The target is the E9imm peptide from Alphaproteobacteria: MAVEKNKELAISLINELRSGCCPDERQEEIASILDKLLPDSNYWDYLIDHVPELSAEEVVERAFDSKPIIL

The starting antibody Fv, numbered sequentially along each chain: VH: EVQLVESGGGVVQPGGSLRLSCVASGFTFSSYSFNWVRQAPGKGLEWVAFVNYDGSRQYYAESVRGRFTISRDDSKNTVFLQMDSLRPEDTAIYYCAKEAPSEYGGSYRSRFDHWGQGTLVTVSS VL: QSALTQPASVSGSPGQSITISCTGTSSKVARLDYVSWYRQHPGEAPKAIIFDVSKRPSGISNRFSGSKFGNTASLTISGLQAEDEADYYCAAPGLLYTALFGGGTKVTVL

Modelled complex:
């Protein structure tokens, strides 16, 4: 229950970041929240450093699963 | 050899427009993301805009958001920067920068392995 | 309001080692695990000298080394030479496909 709520919030926040419309201050706020929500401190790598780009759901699932996938 | 050649700079009045081009060669263009980075006279480097490898994401520095548009045409190996509503503060040399390949994956980590020579944009009345 | 803080200048004598710092701030997310360093001689485009904290691109002298501790990255130039006199910039990704540059450091060889 709490885990699924945290995943849903993280997905929503990632989608907001990816919109390209966030003011810089909001981007910093979202980063602070994601750092607390996601157990893998390396979720940033999944978010920006994957080809092809991972969906928000895939980023969040990896952050909770902590298994690297290389494409 | 990797080469990036910028063009399209010039002198314009405030409120004017310019379109910069960056023609790339020596690598598989469609595999890489690109950035525009500018440098005002006597000042440091400032990131301006990003376009990812498949063109699905564009992102801008707050100072240019809503005025500049980055795009790519993979059929021409060319990155563009459309600059509208130009201000004197936009006066700078504009560099095109290629993202480095990641040895271990990744499409973007702000690793600019190749830079063009730059094109000068002067905004003055 | 730069997201990355560098000293304005650093100087050293030929043969000495110097270090340039690059410190993140709390005002913007900066991923210093991916910090890169660029050298710019007057009138030239920047050139990459360090990627990913400590990795040298092909053709870059081993006199250039990089490290990171906490929220501060460092570029060290050992065996300082006249041609090392240039401006040096750190850069790191911000949040989502952005790049943040430091303000630059002018290196002077005495």
């Amino acid at each position: 229950m709490a885990v699924e709520k945290n995943k849903e919030l993280a997905i929503s926040l990632i989608n907001e970041l990816r919109s390209g419309c966030c003011p810089d201050e909001r981007q910093e706020e979202i980063a602070s929240i994601l750092d607390k929500l996601l157990p893998d401190s390396n979720y940033w790598d999944y978010l920006i450093d994957h080809v092809p780009e991972l969906s928000a759901e895939e980023v969040v699932e990896r952050a909770f699963d902590s298994k690297p996938i290389i494409l | 050899e990797v080469q990036l050649v910028e063009s399209g700079g010039g002198v314009v009045q405030p409120g004017g427009s310019l379109r910069l081009s960056c023609v790339a060669s020596g690598f598989t263009f469609s595999s890489y993301s690109f950035n525009w980075v500018r440098q005002a006279p006597g000042k440091g480097l400032e990131w301006v805009a990003f376009v990812n490898y498949d063109g699905s994401r564009q992102y801008y520095a707050e100072s240019v958001r809503g005025r500049f548009t980055i795009s790519r045409d993979d059929s021409k190996n060319t990155v563009f920067l459309q600059m509208d509503s130009l201000r004197p503060e936009d006066t700078a040399i504009y560099y095109c920068a290629k993202e480095a390949p990641s040895e271990y994956g990744g499409s973007y980590r702000s690793r600019f392995d190749h830079w063009g020579q730059g094109t000068l944009v002067t905004v003055s009345s | 309001q730069s997201a990355l803080t560098q000293p304005a200048s650093v100087s050293g004598s030929p043969g000495q080692s110097i270090t340039i710092s690059c410190t993140g701030t709390s005002s913007k997310v900066a991923r210093l695990d991916y910090v890169s360093w660029y050298r710019q001689h007057p009138g030239e485009a920047p050139k990459a000298i360090i990627f990913d904290v400590s990795k040298r691109p092909s053709g870059i002298s081993n006199r250039f080394s990089g490290s990171k501790f906490g929220n501060t990255a460092s570029l060290t130039i050992s065996g300082l030479q006249a041609e090392d006199e240039a401006d040096y910039y750190c850069a790191a990704p911000g949040l989502l496909y952005t790049a943040l540059f430091g303000g630059g450091t002018k290196v002077t060889v005495l």

All structures and binding outcomes here are computed predictions, not measurements.

The first step pairs VL p.Tyr34Ser with VL p.Leu95Trp and appears detrimental to predicted binding. Serine gives up the tyrosine's hydrogen bond to target Asp45. In CDR-L3, tryptophan keeps the leucine's contacts with target Gln27, Ala31 and Trp44 and adds Glu28, while VL Lys28 gains a salt bridge to target Asp35. The lost bond or the extra bulk may outweigh these gains. The starting design remains the parent, the design on which new mutations are made.

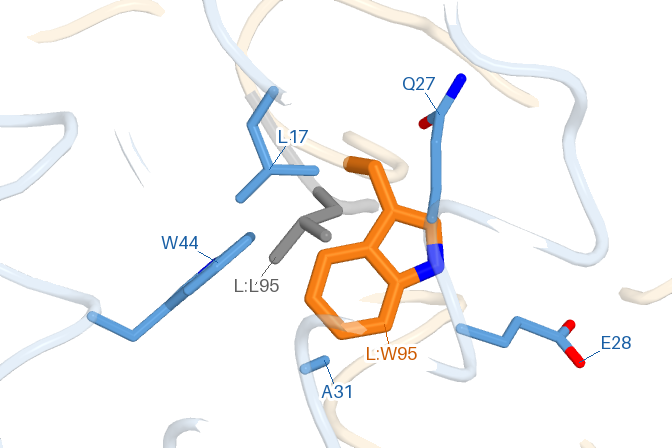
VL p.Leu95Trp, with the old side chain gray, the new one orange, and target Leu17, Gln27, Glu28, Ala31 and Trp44 blue. Only one of the repeated predictions is pictured each time, with dashes for its possible hydrogen bonds; the text follows the consensus of the predictions, so the two can differ.

The variant with VH p.Ser56Arg and p.Gly106Thr looks like neither a better nor a worse predicted binder than the parent. Arginine makes a salt bridge from CDR-H2 to target Glu53, where serine had no stable contact. Threonine rests against target Asp49, which glycine only grazed. These additions bring no evident net benefit, and neither is kept.

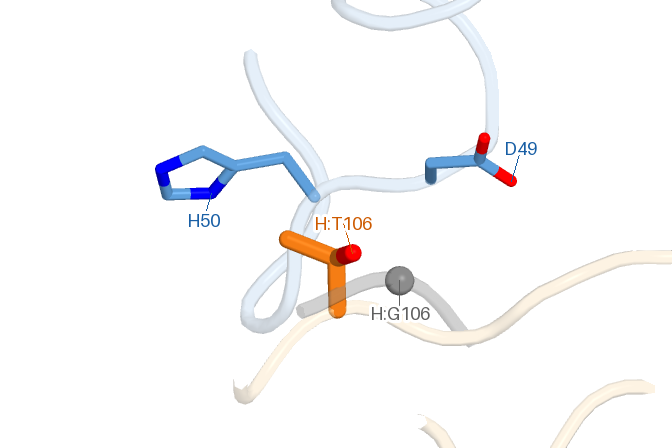
VH p.Gly106Thr beside target Asp49 and His50.

With VH p.Gly105Ser and p.Tyr108Phe, modelled binding appears unaffected. Both lie in CDR-H3 at the fringe of the interface: serine gains a faint contact with target Val51, and the ring skims target Asp49 with or without its hydroxyl. The parent stands.

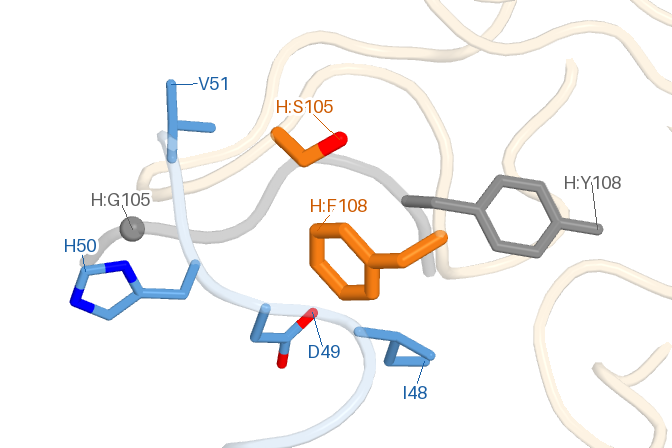
VH p.Gly105Ser and p.Tyr108Phe with target Ile48 through Val51.

Combining VL p.Ser27Trp and p.Leu96His is predicted to harm binding. In the parent, VL Ser27 has no stable contact, whereas VL Leu96 nestles against target Leu17, Arg18 and Leu47. A polar imidazole may suit that largely hydrophobic patch poorly, but the variant cannot be placed reliably, so its contacts are unknown.

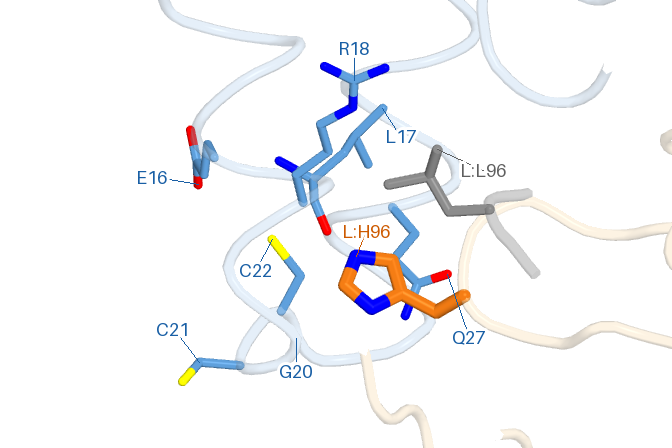
VL p.Leu96His, overlaid on the parent's pose, near target Leu17, Arg18 and Gln27.

The variant carrying VH p.Gly106Ile and VL p.Leu96Arg is modelled as a far worse binder than the parent. Again, no dependable binding geometry emerges. Arginine puts a charge where leucine met nonpolar side chains, a plausible cost, though isoleucine could also crowd the spot where glycine brushed target Asp49, His50 and Val51.

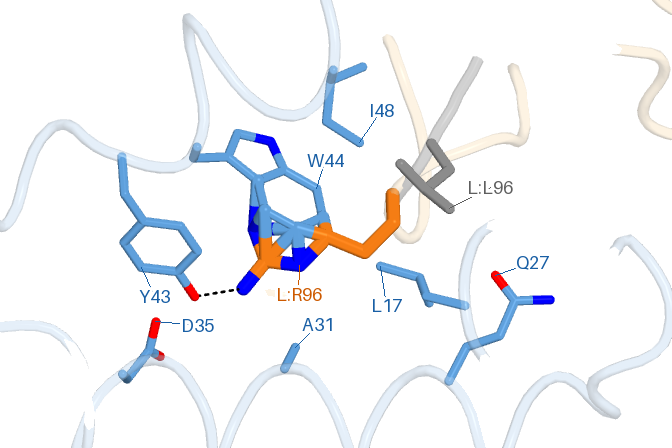
VL p.Leu96Arg with target residues including Leu17, Trp44 and Ile48.

In the presence of VH p.Arg109Tyr and VL p.Leu95Ile, predicted binding appears enhanced. The CDR-H3 arginine had no lasting contact; tyrosine hydrogen-bonds to target Asp45 and Asp49 and lies against Ile48 and Asp49. Isoleucine keeps target Gln27 and Trp44 while trading Ala31 for Leu17 and Glu28, and VL Leu96 now reaches target Ile48. Either the new polar bonds or the rearranged packing could be responsible. This becomes the parent.

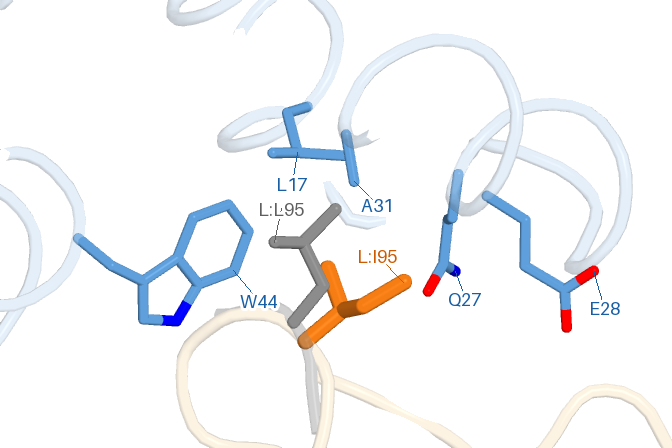
VL p.Leu95Ile among target Leu17, Gln27, Glu28, Ala31 and Trp44.

The CDR-L1 pair VL p.Arg31Tyr and p.Tyr34Arg appears inconsequential for computed binding. VL position 31 stays against target Trp44 but loses its salt bridge to Asp45, while the new VL Arg34 pairs with target Asp45 and Asp49. Moving the positive charge may simply exchange one route to this acidic patch for another. The swap is not kept.

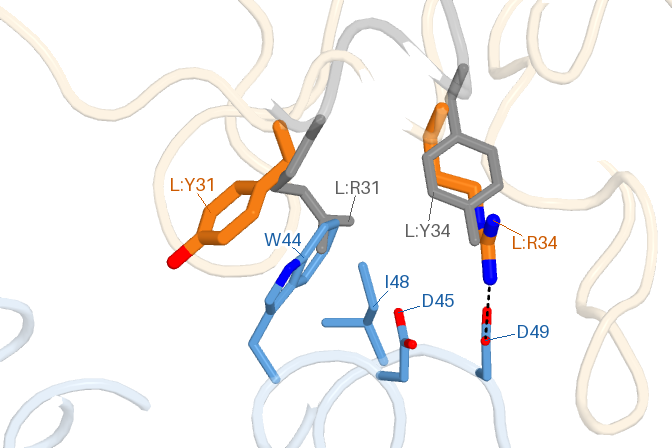
VL p.Arg31Tyr and p.Tyr34Arg with target Trp44, Asp45, Ile48 and Asp49.

The VH p.Ser102Arg and VL p.Ile95Trp variant looks like a worse binder than the parent in prediction. Arginine exchanges serine's hydrogen bond to target Asp49 for one to the Ile48 backbone, and touches Val51. Tryptophan meets target Glu28 and Ala31 but loses Leu17, Gln27 and Trp44, suggesting that it is too large to sit where isoleucine does.

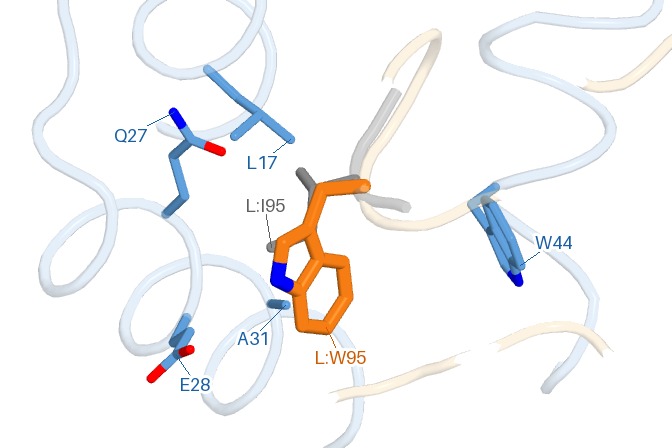
VL p.Ile95Trp with target Leu17, Gln27, Glu28, Ala31 and Trp44.

With VH p.Tyr104Asp and VL p.Thr98Asp, modelled binding appears stronger. Their own contacts do not explain this: VH position 104 lets go of target Asp49, and VL Asp98 only grazes target Gln27. The effect may be indirect, since VH Tyr59 gains a hydrogen bond to the target Leu17 backbone and VL Tyr34 and Pro93 settle against target Trp44. Some contacts lapse, including the salt bridge from VL Arg31 to target Asp45. Both mutations are carried forward.

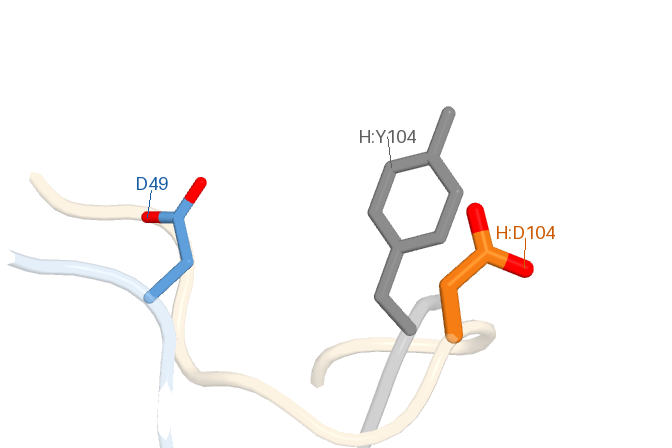
VH p.Tyr104Asp and target Asp49.

Adding VL p.Ala30Val and p.Ile95Val appears beneficial to predicted binding. VL position 30 has no consistent contact before or after. The smaller VL Val95 retains target Leu17, Gln27 and Glu28 and a backbone hydrogen bond to Trp44, and adds Ala31. The VL Leu96 backbone now also bonds to target Trp44, and VL Val29 meets target Glu28, so the loops may seat more closely. This is the new parent.

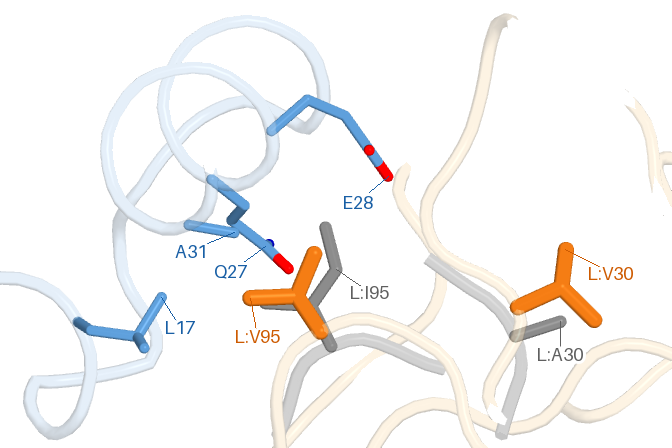
VL p.Ile95Val and p.Ala30Val with target Leu17, Gln27, Glu28 and Ala31.

The variant with VL p.Lys28Thr and p.Leu96Val is predicted to bind far worse than the parent. VL position 28 only brushes target Glu28 either way. Valine keeps target Leu17 and the backbone bond to Trp44 but no longer reaches Arg18, Leu47 or Ile48. The shortened side chain is the likelier cause, which would mean hydrophobicity alone is not enough here.

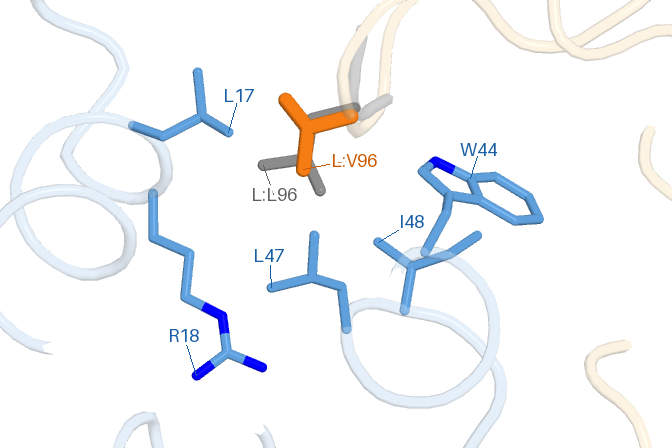
VL p.Leu96Val with target Leu17, Arg18, Trp44, Leu47 and Ile48.

In the presence of VL p.Val95Tyr and p.Leu96Val, computed binding appears greatly diminished. Tyrosine gains packing against target Trp44 but loses Leu17. VL Val96 holds only target Leu17, now without the backbone bond, and VL Val29 parts from target Glu28. Because the previous step also shortens VL Leu96 and fares badly, the tyrosine's share is unclear.

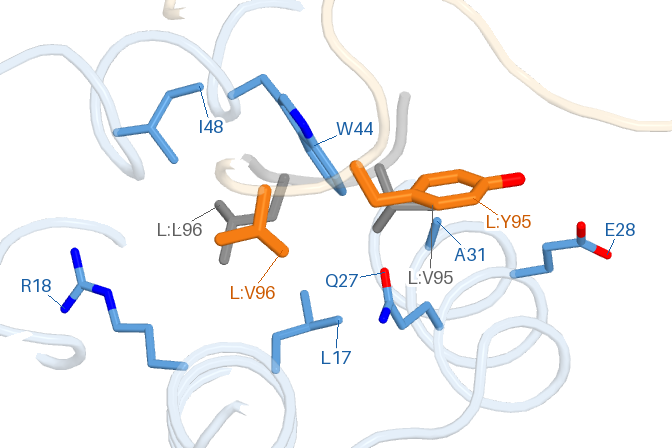
VL p.Val95Tyr and p.Leu96Val with target residues including Leu17, Glu28 and Trp44.

Together, VH p.Tyr53His and p.Tyr109Ser appear neutral for predicted binding. Histidine stays on target Val51 but drops the hydrogen bond to the target Glu53 backbone. Serine barely reaches target Ile48, while VH Tyr108 comes to rest on target Asp49, perhaps compensating. Neither replaced tyrosine seems essential in this background, though the parent keeps both.

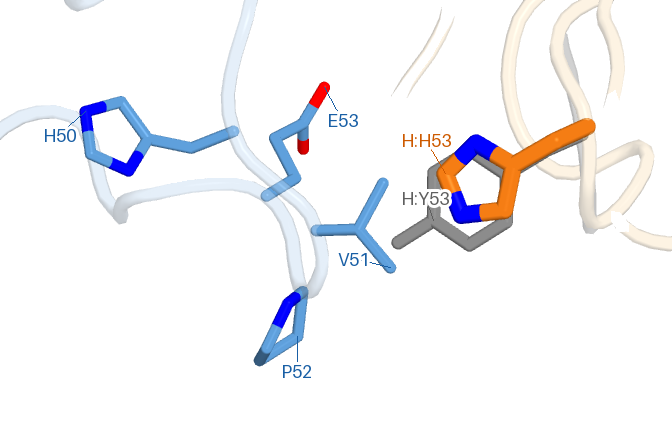
VH p.Tyr53His beside target His50 through Glu53.

The VL p.Ser27Thr and p.Pro93Ile variant looks like a much poorer binder than the parent in the models. Threonine loses only a glancing contact with target Glu28. Isoleucine touches target Trp44 as proline did, but the bond from the VL Leu96 backbone to that tryptophan disappears. Proline's rigid ring may hold CDR-L3 in a shape that isoleucine cannot maintain.

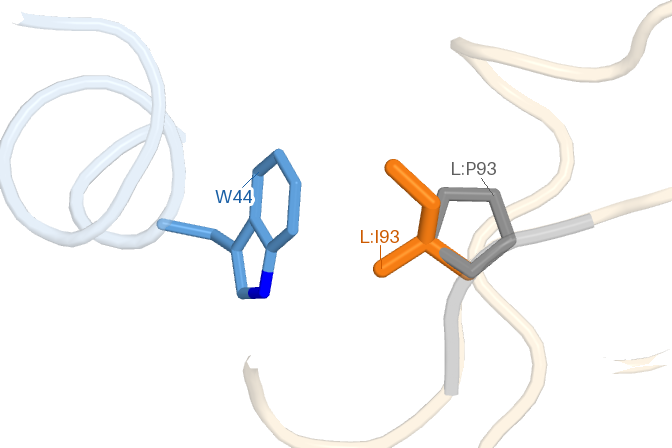
VL p.Pro93Ile against target Trp44.

With VH p.Tyr53Lys and VL p.Gly94Met, predicted binding appears sharply reduced. Lysine keeps target Val51 and loses the bond to the target Glu53 backbone, as histidine did in a neutral step, so suspicion leans toward methionine. It presses on target Asp24, Gln27 and Glu28, whereas glycine merely skimmed Trp44. VH Tyr59 and VL Val29 also lose their hydrogen bonds, consistent with added bulk displacing neighbouring loops.

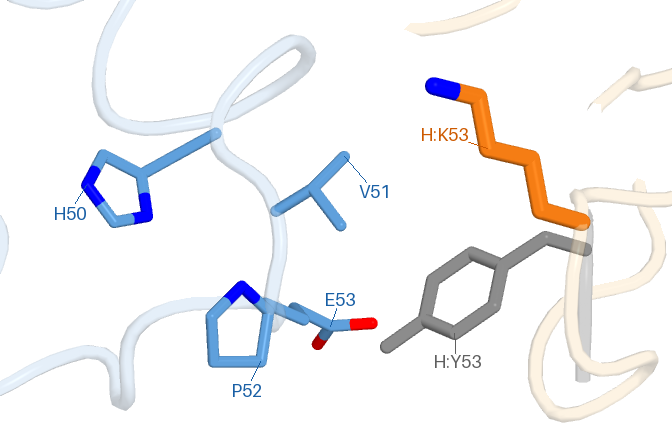
VH p.Tyr53Lys beside target His50 through Glu53.

Pairing VH p.Tyr59Leu with VL p.Leu96Glu appears strongly detrimental to modelled binding. The complex is too uncertain to read new contacts from. Leucine lacks the hydroxyl that could bond to the target Leu17 backbone, and glutamate brings a charge to the patch formed by target Leu17, Leu47 and Ile48. Either could be costly.

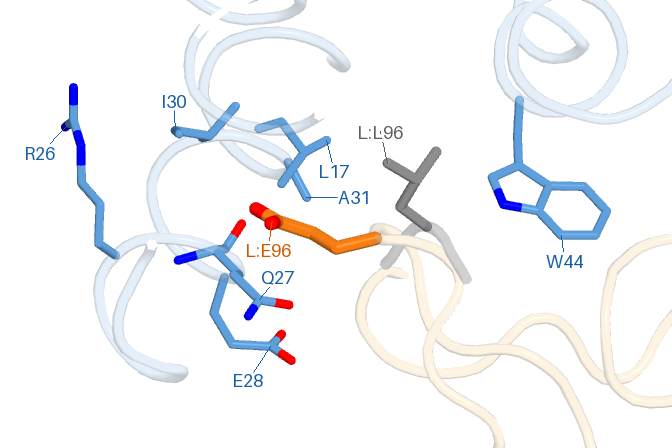
VL p.Leu96Glu, overlaid on the parent's pose, near target Leu17, Gln27 and Trp44.

The best design comes from the tenth step and carries VH p.Tyr104Asp and p.Arg109Tyr with VL p.Ala30Val, p.Leu95Val and p.Thr98Asp. It is predicted to bind far better than the start, with a confidently modelled interface.

Its sequence: VH: EVQLVESGGGVVQPGGSLRLSCVASGFTFSSYSFNWVRQAPGKGLEWVAFVNYDGSRQYYAESVRGRFTISRDDSKNTVFLQMDSLRPEDTAIYYCAKEAPSEDGGSYYSRFDHWGQGTLVTVSS VL: QSALTQPASVSGSPGQSITISCTGTSSKVVRLDYVSWYRQHPGEAPKAIIFDVSKRPSGISNRFSGSKFGNTASLTISGLQAEDEADYYCAAPGVLYDALFGGGTKVTVL

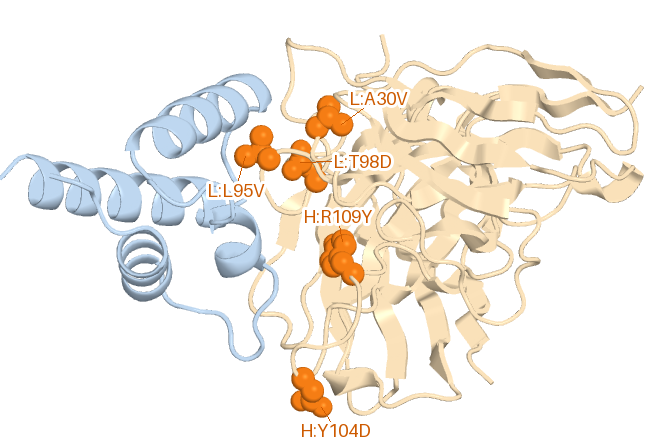
The final complex, with the target pale blue, the binder pale orange and side chains that differ from the start as orange spheres.

The predictions favor a CDR-L3 fitted closely to the target surface around Leu17 and Trp44, although every step changes two residues, so individual preferences are inferred. The clearest is leucine at VL 96, long and nonpolar enough to span target Leu17, Arg18, Leu47 and Ile48. Beside it, VL 95 appears to suit a compact branched side chain, valine or isoleucine. VL Pro93 and Gly94 probably preserve the shape and clearance this loop needs, with its backbone bonded to target Trp44.

Around that core, the favored design has VH Tyr59 bonded to the target Leu17 backbone, VL Tyr34 to target Asp45 and the VL Val29 backbone to target Glu28. VH Arg57 and VL Tyr97 engage target Glu53, and VH Arg65 pairs with target Asp24, though no step tests these. Extra salt bridges to target Asp49 or Glu53 come with no predicted net gain. Above all, the predictions disfavor shorter, polar or charged residues at VL 96, large aromatics at VL 95, and bulkier replacements for VL Pro93 or Gly94.